# A nanobody against a LysR family regulator

The target is a LysR family transcriptional regulator from a bacterium of the PVC group, and the sequence used here may be a single domain of it. The site is mostly helical surface with adjoining loops, where lysines and arginines lie beside hydrophobic side chains.

Target sequence: MLQMTTTLSEVKPKCKLWLTSQTRQSPFGDGKWRLLKAIDQTGSLKAATELLGISYRKAWGDLKNVQTLLGADLIEKHRGGKQGGTTCLTPLGKKWLDAYTNFRSDIDTAMTTAYDKHIKELNTN

Starting nanobody (VHH): EVQLQASGGGLVQPGGSLRLSCAASGIEVIFFDMSWYRQAPGKQREVVATISIFNSINYQDSVEGRFTISRDMAKNTVYLQMNSLKPEDTAVYFCNAESDGPRPKNYWGQGTQVTVSS

All structures and effects described here come from a structural model, so they are plausible predictions that no experiment has verified. Residues are numbered sequentially along each chain, without an antibody numbering scheme. Each round applies binder mutations to the parent sequence, meaning the best design so far.

## The basic residues and the surface around target W33

Round 1 combines D33→W in CDR1 with D100→W in CDR3. Binder D33 forms a salt bridge with target K14, while D100 only grazes target R34. The variant is a much poorer predicted binder and is discarded. The model cannot place it reliably. Losing the salt bridge or adding bulky indole rings could be responsible.

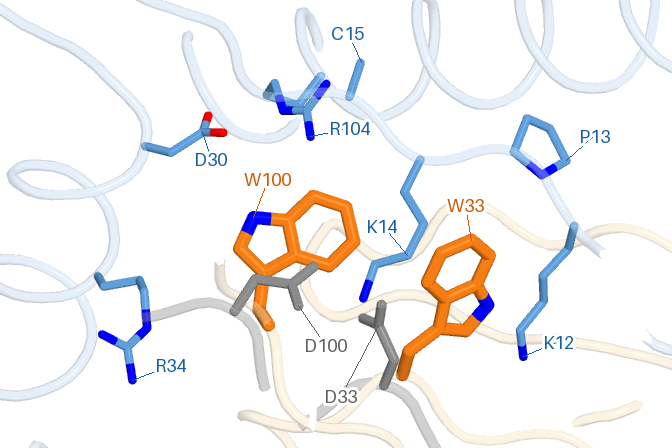
D33→W and D100→W near target K14, R34 and R104, with old side chains in gray, new ones in orange and target residues in blue. In every panel, a dashed line is a polar contact in that particular model; a bond that most other predictions lack is treated as absent in the text.

Round 2 makes E28→W and S35→Q in CDR1, and F54→Q in CDR2. E28 rests on target L51, S35 brushes target K12, and F54 lies against target W33, R104 and S105. The combination is computed to be strongly unfavorable and is dropped. No dependable binding arrangement emerges. Glutamine may be a poor substitute for a flat ring beside tryptophan and arginine, although the other mutations could also contribute.

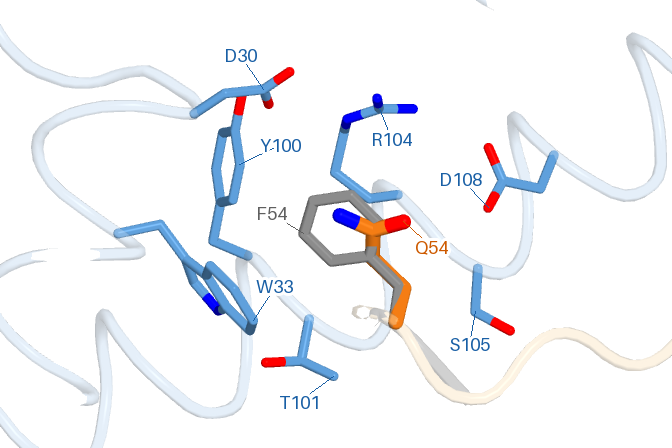
F54→Q near target W33, R104 and S105, with the variant laid onto the parent's pose.

Round 3 changes CDR3 through E98→P and D100→N. E98 makes a salt bridge with target K14, and D100 lies at the edge of target R34. The result is a far poorer predicted binder, so the parent sequence stays. Its placement is uncertain, but removing negative charge beside a basic surface is a plausible cost, and proline may distort the loop.

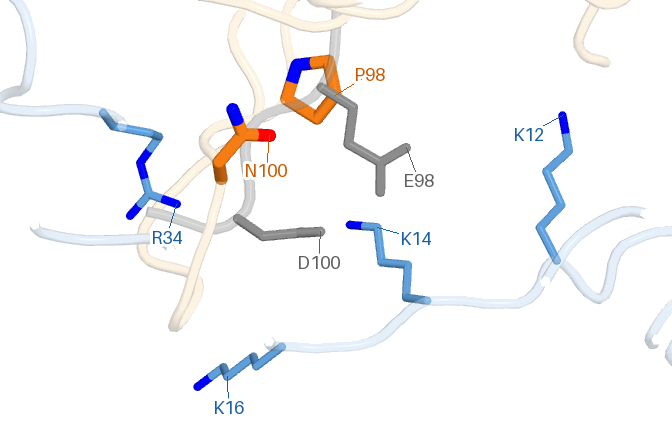
E98→P and D100→N near target K12, K14, K16 and R34.

Round 4 tests I53→F alone, where a CDR2 isoleucine sits against target W33. This mutation is computed to be highly unfavorable and is rejected. The model finds no convincing complex, which suggests that the space beside the tryptophan cannot take a larger, rigid ring.

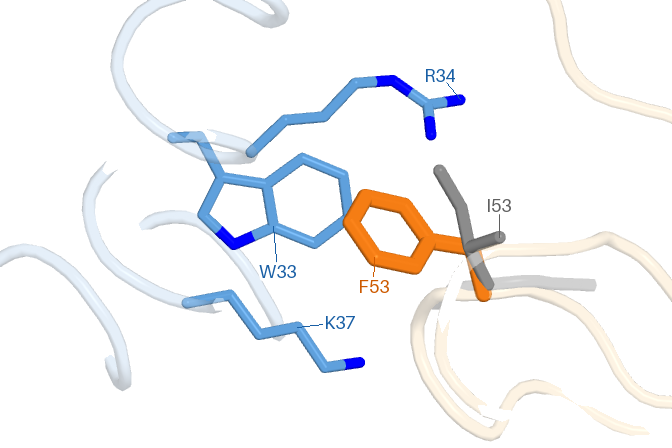
I53→F beside target W33, R34 and K37.

Round 5 brings together E28→L, F54→Y and N58→S. E28 touches target L51, F54 meets target W33, R104 and S105, and N58 in CDR2 just reaches target T112. The set is computed to be neutral and is not kept. L28 and Y54 preserve the packing, Y54 adds a hydrogen bond to target R104, and S58 has no lasting contact. Position 54 seems to accept another aromatic ring.

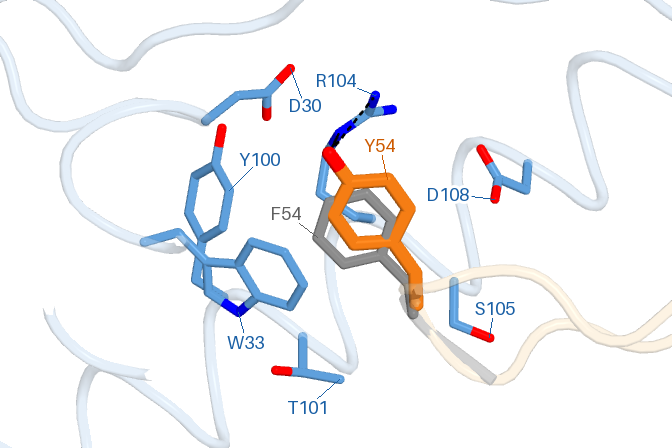
F54→Y among target W33, R104 and S105.

Round 6 makes I53→V, N55→Y and D100→K. I53 leans on target W33, while N55 and D100 lightly touch target T101 and R34, respectively. This is a much poorer predicted binder, and it is set aside. No trustworthy structure shows why. Lysine may be repelled by the basic surface, but the round cannot separate the three mutations.

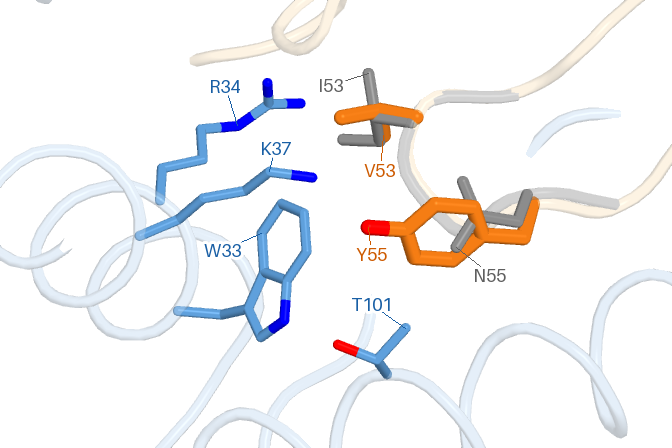
I53→V and N55→Y near target W33, K37 and T101, with the variant laid onto the parent's pose.

## CDR1 and the helix bearing target K37

Round 7 introduces F31→N, replacing a ring that contacts target K37, A38, L51 and L52. Predicted binding is about unchanged, and the parent sequence keeps F31. N31 hydrogen-bonds to target Q41, while binder E28 and I30 lose their packing. Framework residues Y37, Q44 and R45 gain contacts with target E10, T7 and S9, respectively, which may offset the losses in CDR1.

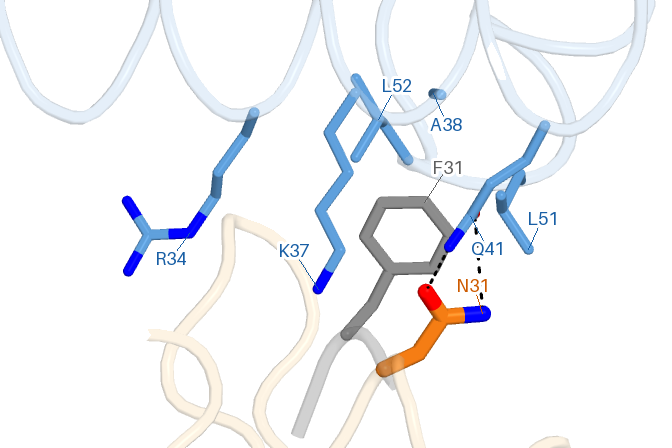
F31→N near target K37, A38, Q41, L51 and L52.

Round 8 makes I30→N, where isoleucine lies against target K37 and Q41. The mutation is computed to be favorable and enters the parent sequence. N30 still contacts target K37 and adds a backbone-mediated hydrogen bond with it. Elsewhere, binder S56 gains packing against target S105 and a hydrogen bond to target D108. A small amide probably suits the polar lysine and glutamine neighbors better than a branched hydrocarbon does.

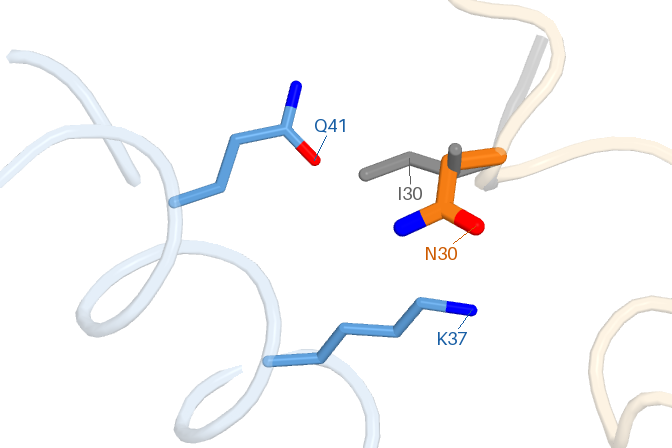
I30→N beside target K37 and Q41.

## The helix bearing target D108 and its surroundings

Round 9 tests S56→A in CDR2. The serine touches target S105 and hydrogen-bonds to target D108. The change is computed to be neutral, so S56 remains. Alanine fits against both target residues, implying that the hydroxyl contributes little overall.

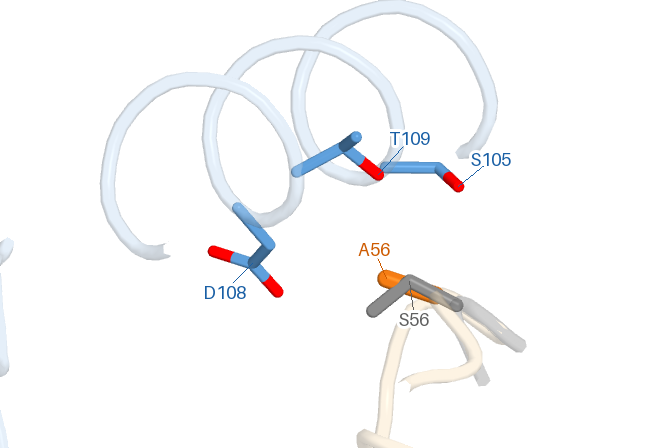
S56→A near target S105, D108 and T109.

Round 10 pairs I53→M with F54→I. I53 contacts target W33 and has a backbone hydrogen bond with target K37, while F54 covers target W33, R104 and S105. The pair is computed to be strongly unfavorable and is discarded. The model settles on no reliable orientation. A longer side chain at 53, the loss of the ring at 54, or both may spoil the fit around the tryptophan.

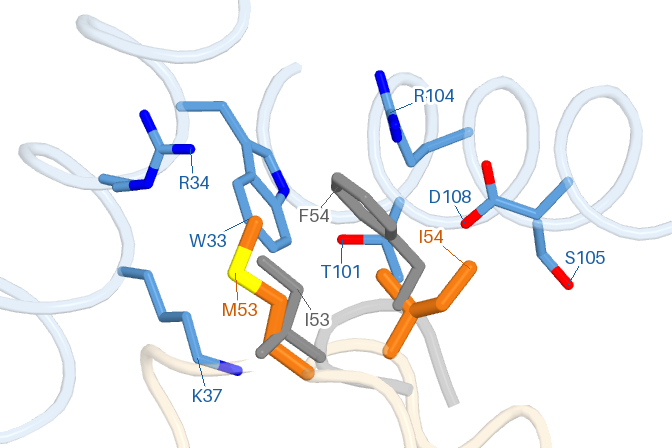
I53→M and F54→I near target W33, K37, R104 and S105.

Round 11 makes S99→G and D100→F in CDR3. S99 skims target K14, and in this parent D100 forms a salt bridge with target R34. The variant is a comparable predicted binder and is not carried forward. G99 has no stable contact, while F100 lies against target D30 and R34. This packing may compensate for the lost charge pair.

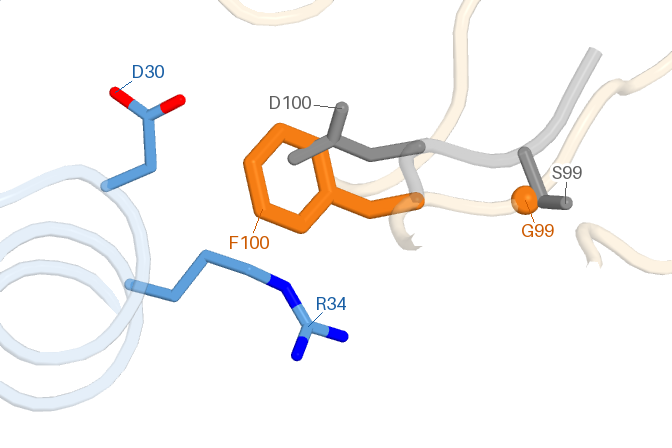
S99→G and D100→F, shown with target D30 and R34.

Round 12 combines S35→T with I53→V. S35 has no persistent contact, and I53 meets target W33 while making its backbone hydrogen bond with target K37. The result is a better predicted binder and becomes the parent sequence. V53 keeps both interactions, and T35 reaches target K12. Binder V47 and F54 also gain contacts with target E10 and T101, respectively. Threonine's extra methyl may fill a gap, or the shorter valine may let CDR2 settle, but neither is tested alone. Valine now looks unlikely to be the sole cause of the loss in round 6.

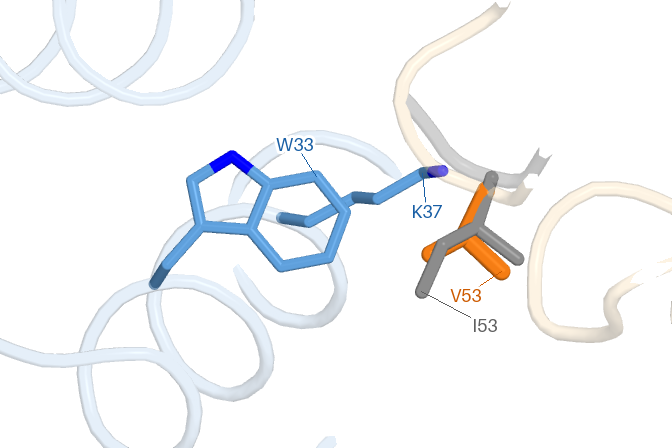
I53→V beside target W33 and K37.

## The patch at target L51 and the wider interface

Round 13 makes F31→L and S52→F. F31 now spans target R34, K37, A38, Q41, L51 and L52, and S52 in CDR2 hydrogen-bonds to target D108. Together they are computed to be very unfavorable, and neither is kept. L31 reaches only target K37, and F52 touches target D108 without the hydrogen bond. Binder N30 and V53 lose their backbone bonds with target K37, and F54 leaves target T101. Since an earlier parent tolerates losing the F31 ring, bulk in place of the hydroxyl at 52 is a reasonable suspect, though unproven.

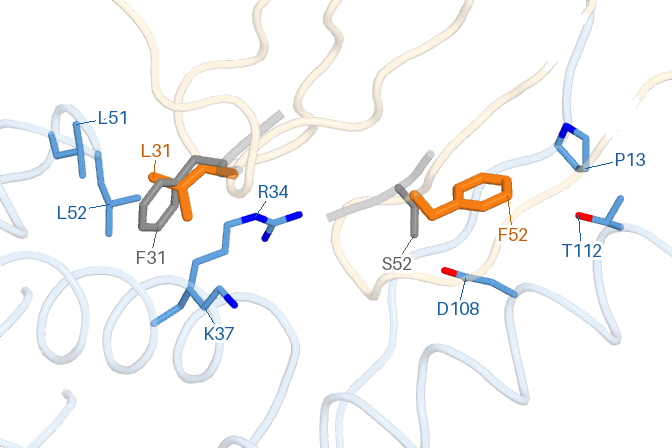
F31→L and S52→F near target K37, L51, L52 and D108.

Round 14 introduces N30→Y, T50→D and D100→Y. N30 hydrogen-bonds with target K37 and Q41, T50 in CDR2 grazes target K12, and D100 now forms a salt bridge with target K14. The variant is a far poorer predicted binder, leaving the parent sequence unchanged. Y30 keeps the backbone bond with target K37 but loses the bond to Q41. D50 contacts target K12, while binder Y100 rests on target R34 and hydrogen-bonds to target R104. Binder T35 and V47 gain interactions with target K12, but E98 loses its salt bridge there and S56 leaves target S105. The new contacts may not repay the lost polar pairings.

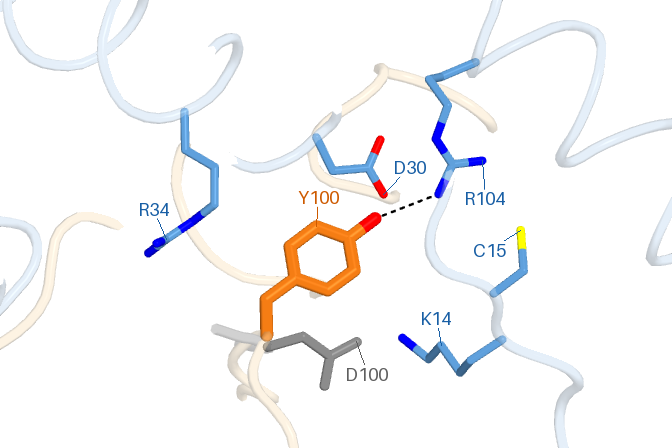
D100→Y near target K14, R34 and R104.

Round 15 makes E28→Y, S56→A and R103→G. E28 now hydrogen-bonds to target Q41, S56 sits against target S105 and D108, and R103 in CDR3 brushes target G53. The set is computed to be favorable and is adopted. Y28 lies on target L51, A56 retains the serine's packing, and G103 has no consistent contact. Because S56→A alone is neutral in round 9, the gain more likely comes from aromatic packing on the leucine, removal of a positive charge near a basic target, or both.

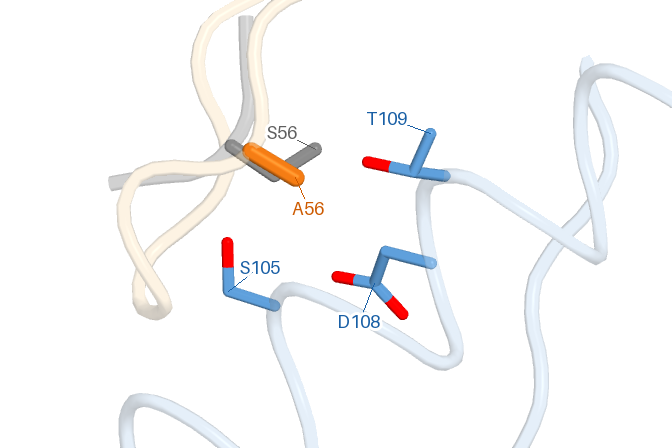
S56→A beside target S105, D108 and T109.

## The whole interface

The design from round 15 is the best overall and a far better predicted binder than the start. It carries E28→Y, I30→N, S35→T, I53→V, S56→A and R103→G.

Final sequence: EVQLQASGGGLVQPGGSLRLSCAASGIYVNFFDMTWYRQAPGKQREVVATISVFNAINYQDSVEGRFTISRDMAKNTVYLQMNSLKPEDTAVYFCNAESDGPGPKNYWGQGTQVTVSS

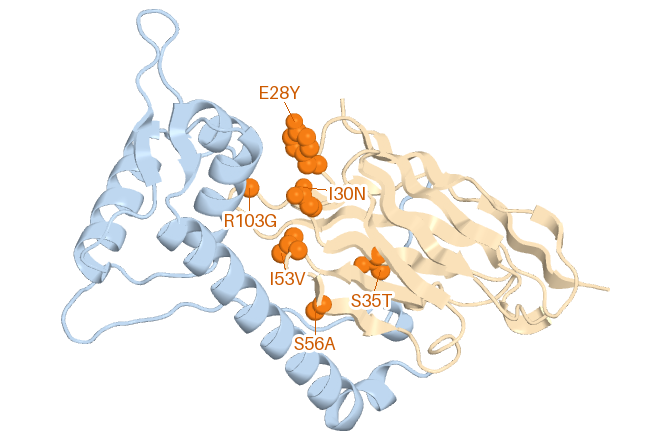
The final complex, with the target in pale blue, the binder in pale orange and side chains that differ from the start as orange spheres.

In CDR2, the predictions favor a compact, branched residue at 53 against target W33, and an aromatic ring at 54 against target W33, R104 and S105. Small residues face target D108: a hydrogen-bonding serine at 52, and serine or alanine at 56.

In CDR1, they favor asparagine at 30 beside target K37 and Q41, the only gain traced to a single mutation. Tyrosine at 28 and threonine at 35 belong to favorable combinations. F31 covers the patch around target L51 and L52, although asparagine is tolerated there in the starting design.

Acidic binder residues D33, E98 and D100 pair with target K14, and E98 also pairs with target K12. Of these, D100 appears replaceable in at least one setting. The framework adds contacts that no round mutates, with Y37, Q44, R45 and V47 along the target's N-terminal stretch and D61 paired with target K120.

The predictions argue most directly against phenylalanine at 53. Combined mutations also suggest avoiding bulk at 52, a nonaromatic residue at 54, and the removal of the acids at 33 and 98.